Nanobody variants against a SnoaL-like domain-containing protein

The target is a SnoaL-like domain-containing protein from Pseudomonadota.

Target sequence: MLSRAFAEEFANDWLSAWNDRDIDRILSHYADDVVFHSPRIALVMENDATTVRGKKALQAYWTEALSRARSLFFAIDNVLVGSDAVTILYTNHREEKVAETFIFNEDGEVSLSIAAYGPA

Starting nanobody, numbered sequentially along the chain: EVQLVESGGGVVQPGGSLRLSCAASGFTIIFKSMSWVRQAPGKGPEWVSSIRVYNGEILYADSVKGRFTISRDNSKNTLYLQMNSLRPEDTALYYCAKENLSRKTFEYSSQGTLVTVSS

The predicted pose of the binder on its target:
């Protein structure tokens, strides 16, 4: 069972890594075979994709996303704890509410992640 | 890059105590299952103790239960093994390791620290 202590430490490290633009630290949380879903993938990659598969592809996607977001800042709103999941509720630099859910494998790494956006 | 650096080994008399340290870099120790493993001369590796990821469950080998205590300090990214009531059979090279539960293996990137228990 995933503890609240684990979830809060993960959320703080994850947001800190994004706010520091530290892509290696961000990726350190993810499994090699991660699948990431976001409605923003198609916009950033200028295609029809809604998923990114694999840590290497995720690195490429986030490198591009960071190059487009010069003033990136995520502010935590709450941390929700599931059985094997964490959902981070945060507000991004564009004032959008985001719910990002992370499913963890047995080795402490994110194997599936889903970003969902609310109204600004 | 992942690095694990053990320290705190030495020569001690039976009944004595030592505290081993394992400083980690390149990853954050709370997000992984961590272990102490030892290898005595002429023998294969022997698991000693673990702290599991997520809930922090602590496990010990029967041979050390009650005498050894595993702990960690997340602010220093360091794993510890407090060894009390040491016996000659505890003589070994001690390693800390990041566990890989999906492959059922231990991941080492260190030389270990030698503990010798002798009169």
């Amino acid at each position: 069972m995933l503890s609240r202590a684990f979830a809060e430490e993960f959320a703080n490290d994850w947001l800190s890594a994004w706010n520091d633009r530290d892509i290696d630290r961000i990726l350190s949380h993810y499994a090699d075979d991660v699948v990431f879903h976001s409605p923003r993938i198609a916009l950033v990659m200028e295609n029809d994709a809604t998923t990114v598969r694999g840590k290497k592809a995720l690195q490429a996607y986030w490198t591009e996303a960071l190059s487009r977001a010069r003033s990136l800042f995520f502010a935590i709103d709450n941390v929700l704890v599931g059985s094997d999941a964490v959902t981070i509720l945060y507000t991004n630099h564009r004032e959008e509410k985001v719910a990002e859910t992370f499913i963890f494998n047995e080795d402490g790494e994110v194997s599936l992640s889903i970003a969902a956006y609310g109204p600004a | 890059e992942v690095q694990l650096v053990e320290s705190g080994g030495g020569v001690v008399q039976p009944g004595g105590s030592l505290r081993l340290s394992c400083a980690a870099s390149g990853f954050t120790i709370i997000f992984k299952s961590m272990s102490w493993v030892r290898q005595a001369p002429g023998k294969g590796p022997e698991w000693v103790s673990s702290i599991r990821v997520y809930n922090g469950e602590i496990l010990y080998a029967d041979s050390v239960k009650g005498r050894f205590t595993i702990s960690r300090d997340n602010s220093k990214n360091t794993l510890y093994l407090q060894m009390n009531s040491l016996r000659p059979e505890d003589t070994a090279l001690y390693y800390c390791a990041k566990e890989n539960l999906s492959r059922k293996t231990f991941e080492y990137s260190s030389q270990g620290t030698l503990v010798t228990v002798s009169s």

Every statement about binding rests on a prediction, with structures and outcomes alike computed rather than measured.

1. The nanobody mutations Thr28Arg and Ser102Arg raise predicted affinity, and this variant becomes the best design so far. Thr28 has no steady partner, whereas Arg28 forms salt bridges with the target's helical residues Glu9 and Asp13. Arg102 gives up some of serine's hydrogen bonds but keeps the backbone bond to target Asp107, lies against target Asn105, Glu106 and Asp107, and pairs with target Asp33. Long, positive side chains plausibly suit these acidic patches, though their separate shares are unknown.

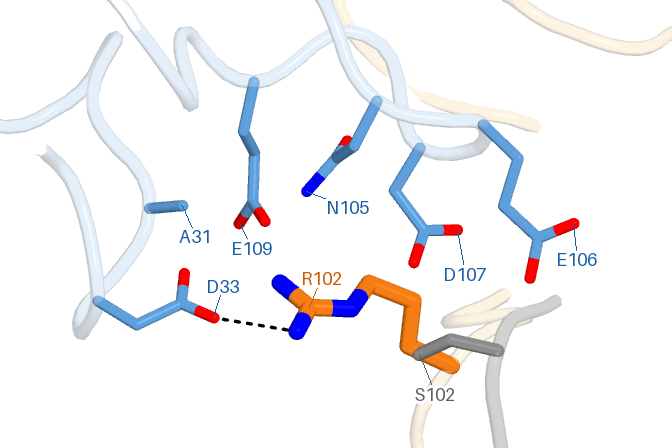
Ser102Arg near target Asp33, Asn105, Glu106 and Asp107, with the old side chain gray, the new one orange and target residues blue. Only one of the repeated predictions is pictured each time, with dashes for its possible hydrogen bonds; a bond that most other predictions lack is treated as absent in the text.

2. With Arg28Lys and Lys32Arg, the variant scores about level with the best design so far, and neither mutation is kept. Lys28 reproduces the salt bridges to target Glu9 and Asp13, which suggests that either positive residue can serve here. Nanobody Lys32 only grazes target Glu109, while its arginine replacement hydrogen bonds to the backbone of target Ser28.

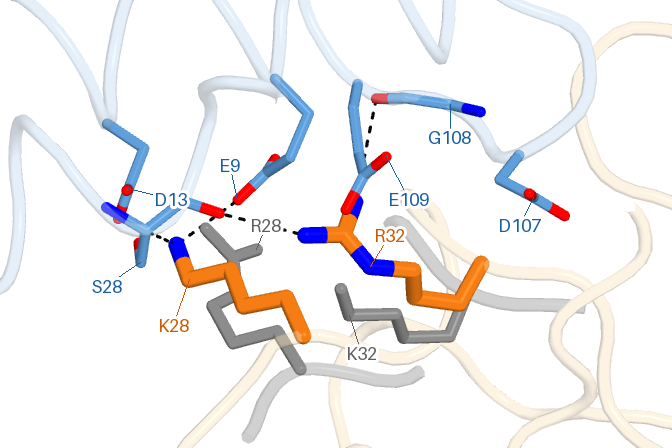
Arg28Lys and Lys32Arg with target Glu9, Asp13, Ser28 and Glu109.

3. The combination of Asn55Asp, Asn100Thr and Arg102Phe scores far below the best design so far and is dropped. It has no reliable modelled placement, so only the old contacts can be read. Nanobody Asn55 rests against target Met1, and Asn100 lightly touches target Asp107. Phenylalanine cannot supply Arg102's salt bridge to target Asp33, and aspartate adds negative charge to a nanobody facing an acidic site. Either could contribute.

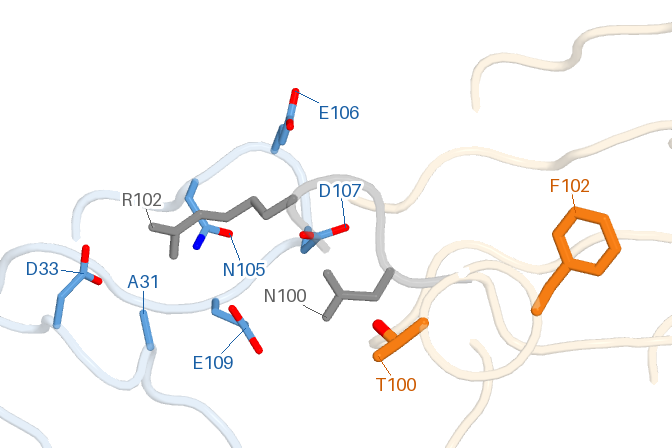
Arg102Phe and Asn100Thr, overlaid on the earlier design's pose, near target Asp33, Glu106 and Asp107.

4. Asn100His, Leu101Gly and Arg103Trp make the modelled interaction much weaker and are not kept. Leu101 lies against target Glu106 and makes a backbone hydrogen bond to target Asp107, but Gly101 retains only a glancing contact with the latter. Neither His100 nor Trp103 steadily engages the target, so Arg103's salt bridge to target Asp32 is gone. Nanobody Arg102 also loses its packing against target Asn105. Glycine's flexibility may loosen this loop, although its effect is not isolated.

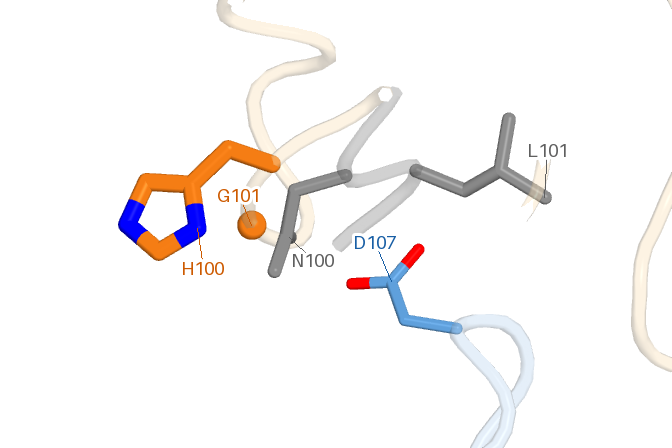
Leu101Gly and Asn100His beside target Asp107, with the earlier nanobody overlaid on the new pose.

5. Together, Arg28Leu, Leu101Tyr and Arg102Lys are expected to hurt binding greatly, and the variant is set aside. Its position on the target is uncertain. Leucine cannot form Arg28's salt bridges with target Glu9 and Asp13, and tyrosine adds bulk where Leu101 meets target Glu106. Lysine keeps the charge at nanobody position 102, but that is not enough to sustain this combination.

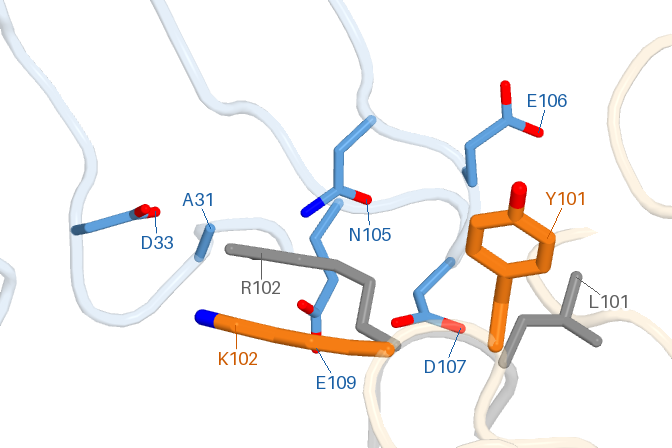
Arg102Lys and Leu101Tyr with target Asp33, Asn105, Glu106 and Asp107.

6. After Glu99Thr and Leu101Lys, predicted affinity is lower, so the best design so far stands. Lys101 preserves leucine's packing against target Glu106 and its backbone hydrogen bond to target Asp107. Thr99 loses only the marginal contact that Glu99 makes with that aspartate. These contacts do not explain the decline, but the pair shows that a more positive nanobody is not automatically favored at an acidic site.

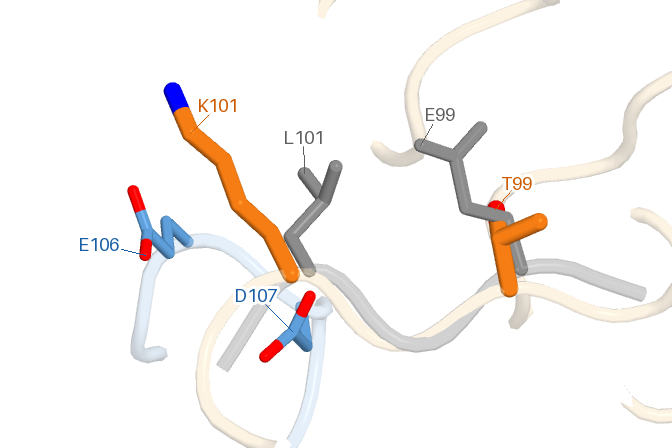
Leu101Lys and Glu99Thr beside target Glu106 and Asp107.

7. A variant carrying Arg28Tyr, Phe31Trp and Arg102Thr underperforms badly in silico and is discarded. No dependable arrangement of the complex emerges. In the best design so far, Phe31 nestles among target Phe6, Glu9, Phe10, Asp13 and His29, where the larger tryptophan might fit poorly. Both arginines are removed as well, so the loss of their salt bridges is an equally plausible cause.

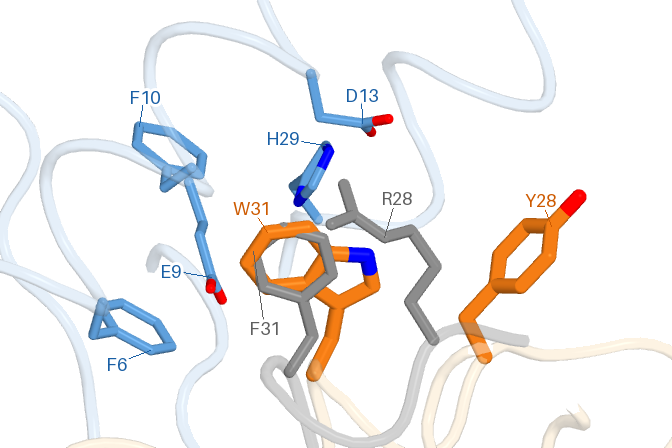
Phe31Trp and Arg28Tyr with target Phe6, Glu9, Phe10, Asp13 and His29.

8. Phe31Tyr, Tyr54Trp and Leu101Pro give a far lower predicted affinity and are not carried forward. The new contacts cannot be assigned with confidence. Tyrosine adds a hydroxyl to the ring that sits by target Phe6 and Phe10, and tryptophan enlarges the residue touching target Leu2. Proline restricts the backbone and removes its amide hydrogen, which could disturb the hydrogen bonding between nanobody position 101 and target Asp107.

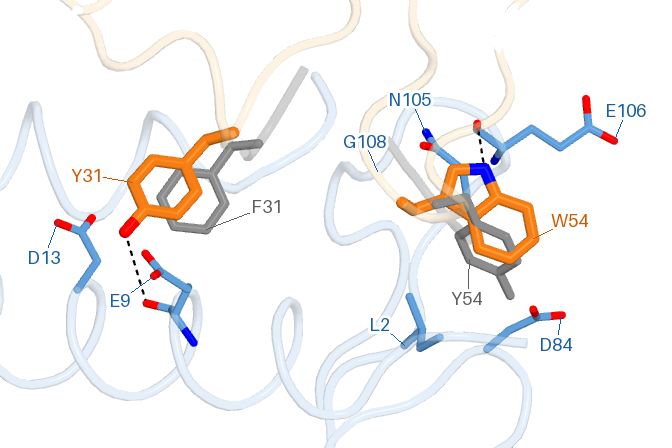
Tyr54Trp and Phe31Tyr with target Leu2, Glu9, Asp13 and Asp84.

9. When Phe31Asn, Leu101Asn and Arg103Asn are combined, the modelled interaction gets much weaker, and none is retained. Asn31 hydrogen bonds to the backbone of target Gly108 but loses all of phenylalanine's packing. Asn101 keeps leucine's contacts, while Asn103 loses the salt bridge to target Asp32. Nanobody Arg28 shifts from target Glu9 toward the like-charged target Arg25, and nanobody Val53 leaves target Asp107 and Gly108. The missing aromatic ring is a likely contributor.

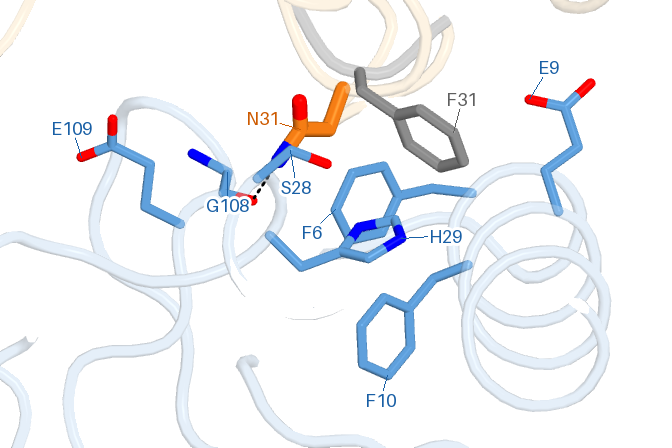
Phe31Asn with target Phe6, Phe10, His29 and Gly108.

10. The pair Asn100Gly and Arg102Asn scores far below the best design so far and is dropped. The prediction offers no trustworthy binding geometry. Asn100 scarcely reaches target Asp107, whereas Arg102 pairs with target Asp33 and lies along target residues 105 to 107. A short, neutral asparagine probably cannot do the same work, though glycine could also unsettle the nanobody loop.

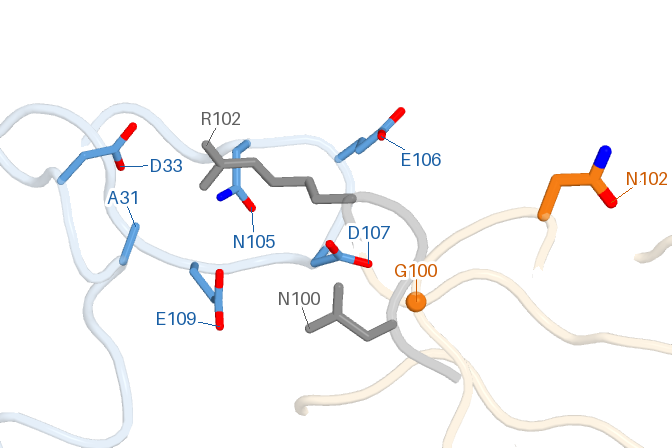
Arg102Asn and Asn100Gly, overlaid on the earlier design's pose, near target Asp33, Asn105 and Asp107.

11. With Asn55Ile, Asn100His and Arg103Phe, the variant outperforms the best design so far in silico and takes its place. Ile55 only brushes target Met1 and Ser3, where asparagine rests against Met1. His100 is as marginal at target Asp107 as its predecessor, and Phe103 gives up the salt bridge to target Asp32. Nanobody Arg28 trades its bridge to target Glu9 for a hydrogen bond to target Ser28, and nanobody Val53 loses some packing. The contacts leave the gain unexplained.

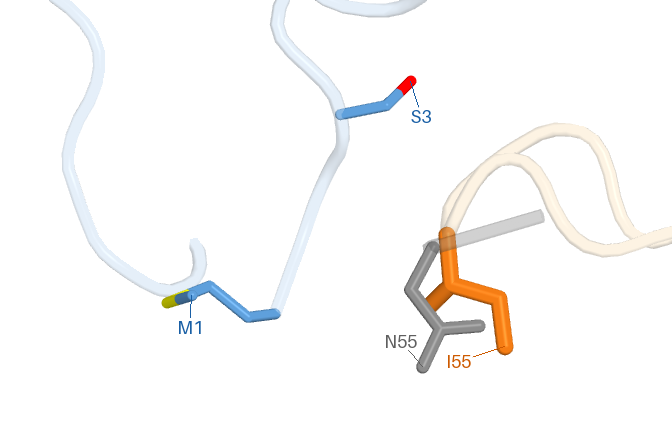
Asn55Ile beside target Met1 and Ser3.

12. Tyr54Met and Phe103Arg leave predicted affinity essentially unchanged and are not adopted. Like tyrosine, Met54 fits against target Leu2, Phe6, Phe104 and Gly108 and shares a backbone hydrogen bond with target Ser3. It loses the hydrogen bond to target Asp84 but adds contact with target Glu106, so a flexible, nonpolar chain appears able to stand in for the ring. Neither residue at nanobody position 103 has a steady partner.

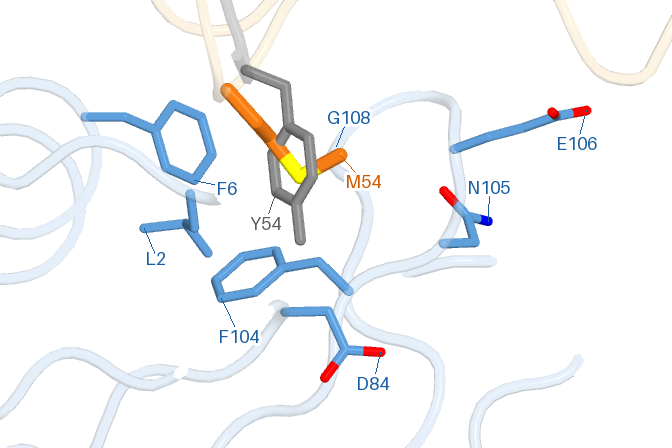
Tyr54Met among target Leu2, Phe6, Asp84, Phe104 and Gly108.

13. As a set, Tyr54Arg, Ile55Pro and Arg102Leu are expected to hurt binding severely and are left behind. Arg54 gains a salt bridge with target Asp84 but abandons tyrosine's packing against target Phe6, Phe104 and Gly108. Pro55 rests on target Ser3, while Leu102 lies along target residues 105 to 107 and keeps the backbone bond to Asp107. Nanobody Arg28 switches from target Asp13 to Glu9. Lost nonpolar packing at position 54 and lost charge at 102 are both possible causes.

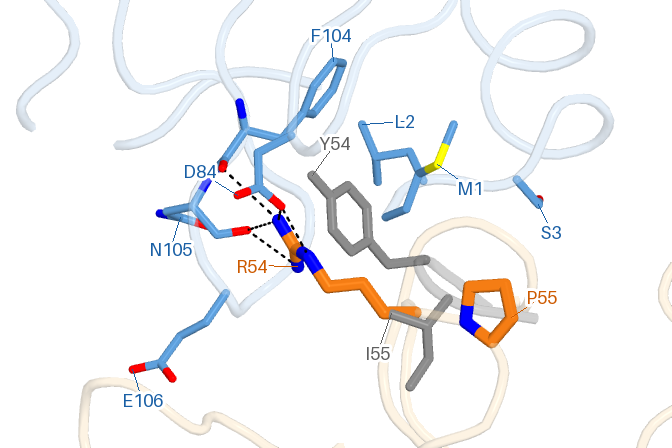
Tyr54Arg and Ile55Pro with target Leu2, Ser3, Asp84 and Phe104.

14. The variant with Tyr54Met, Ile55Asn and Phe103Arg scores above the best design so far and replaces it. Met54 again takes over tyrosine's packing and adds target Glu106. Nanobody Arg28 regains its bridge to target Glu9 and nanobody Val53 returns to target Asp107 and Gly108, while nanobody Lys32 loses a bridge to target Glu109. Only Ile55Asn separates this sequence from variant 12, so asparagine seems preferable in this setting. Both residues merely skim target Met1 and Ser3, and those contacts do not reveal why.

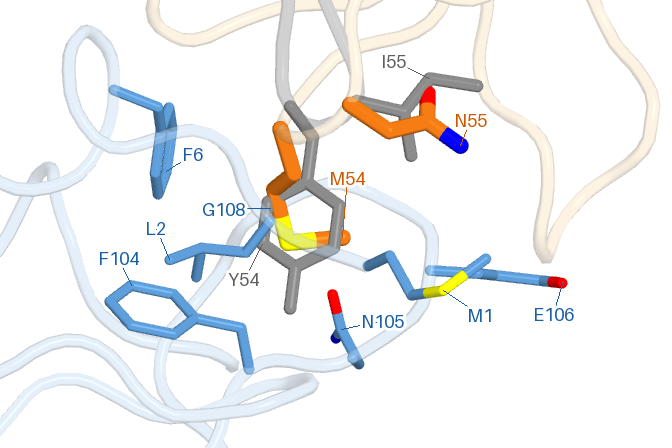
Tyr54Met and Ile55Asn with target Met1, Leu2, Phe6 and Phe104.

15. Arg28Thr, Val53Gly and Met54Asn sharply weaken the modelled interaction and are not kept. The variant cannot be placed reliably. Threonine lacks the charge that pairs Arg28 with target Glu9 and Asp13. Glycine removes the side chain that meets target Phe6, and asparagine puts a polar amide where Met54 contacts target Leu2, Phe6 and Phe104. Charge pairing and nonpolar packing probably suffer together.

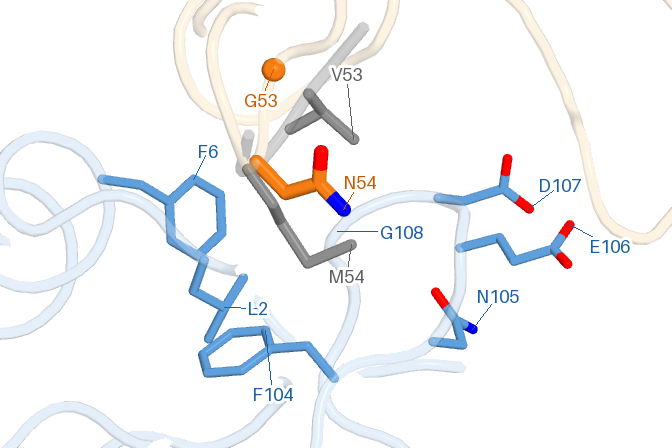
Met54Asn and Val53Gly with target Leu2, Phe6, Phe104 and Gly108.

16. For Arg28His, Phe31Lys and Met54Tyr, predicted affinity is much lower, and the best design so far is retained. The modelled complex is too uncertain to show new contacts. Tyrosine is tolerated at position 54 in earlier designs, which directs suspicion to the other mutations. Mostly neutral histidine is a poor substitute for arginine opposite target Glu9 and Asp13, and lysine replaces the ring beside target Phe6 and Phe10 with a charged chain.

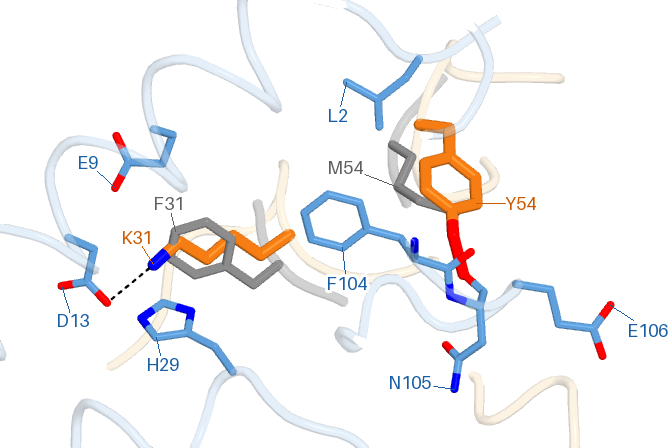
Met54Tyr and Phe31Lys with target Leu2, Glu9, Asp13, His29 and Phe104.

17. Bearing Val53Tyr, Asn55Ile and Arg102Asn, this variant underperforms by a wide margin in silico and is rejected. It yields no credible placement on the target. Tyrosine may be too large for the space where Val53 meets target Phe6, Asp107 and Gly108, and asparagine cannot replace Arg102's salt bridge to target Asp33. Isoleucine at position 55 is tolerated in variant 11, so it is unlikely to account for the whole loss.

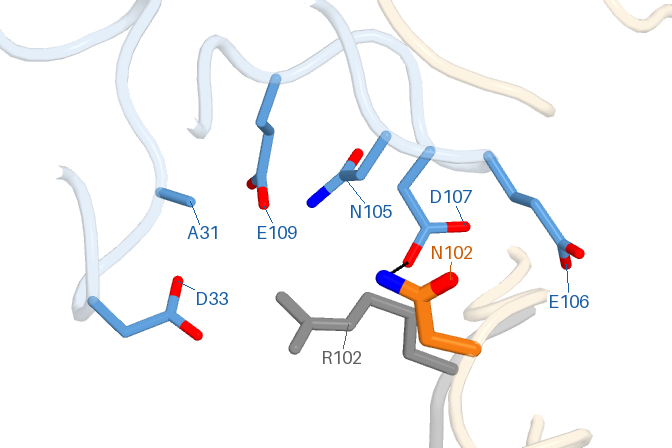
Arg102Asn near target Asp33, Asn105, Glu106 and Asp107.

The best design overall is variant 14, which differs from the start by Thr28Arg, Tyr54Met, Asn100His and Ser102Arg. It scores far above the starting nanobody, and its interface is predicted with confidence.

Final sequence: EVQLVESGGGVVQPGGSLRLSCAASGFRIIFKSMSWVRQAPGKGPEWVSSIRVMNGEILYADSVKGRFTISRDNSKNTLYLQMNSLRPEDTALYYCAKEHLRRKTFEYSSQGTLVTVSS

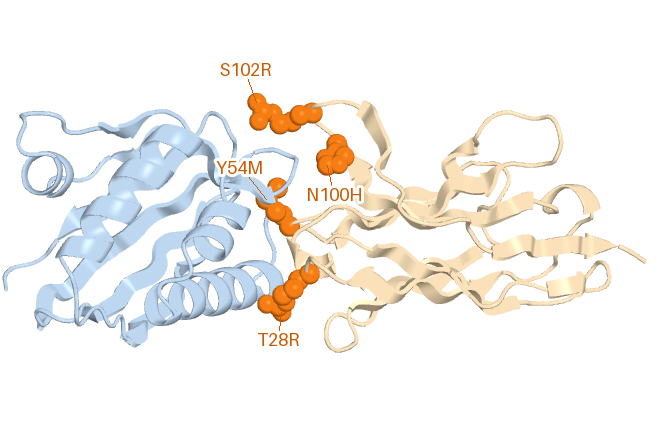
The whole final complex, with the target pale blue, the nanobody pale orange and the side chains that differ from the start as orange spheres.

Against this target, the predictions favor nonpolar packing around target Phe6, flanked by well-placed positive charges. Nanobody Phe31 supplies a ring against target Phe6, Phe10 and His29, with nanobody Ile30 alongside on target Glu9. A compact valine suits nanobody position 53, and methionine or tyrosine at 54 covers target Leu2, Phe6 and Phe104. On one flank, arginine or lysine at nanobody position 28 pairs with target Glu9 and Asp13. On the other, nanobody Leu101 and Arg102 hold target Asp107 through backbone hydrogen bonds, and the arginine also reaches target Asp33. Nanobody positions 55, 100 and 103 make little direct contact in the final design.

The predictions disfavor variants that remove the positive charge at nanobody position 28, replace Phe31, Val53, Leu101 or Arg102, or put arginine, asparagine or tryptophan at 54. Each of these changes comes with other mutations, so the individual warnings are inferences. They also suggest that a new salt bridge or hydrogen bond is a poor exchange for the packing around target Phe6, and that extra positive charge is most useful where it reaches an acidic partner.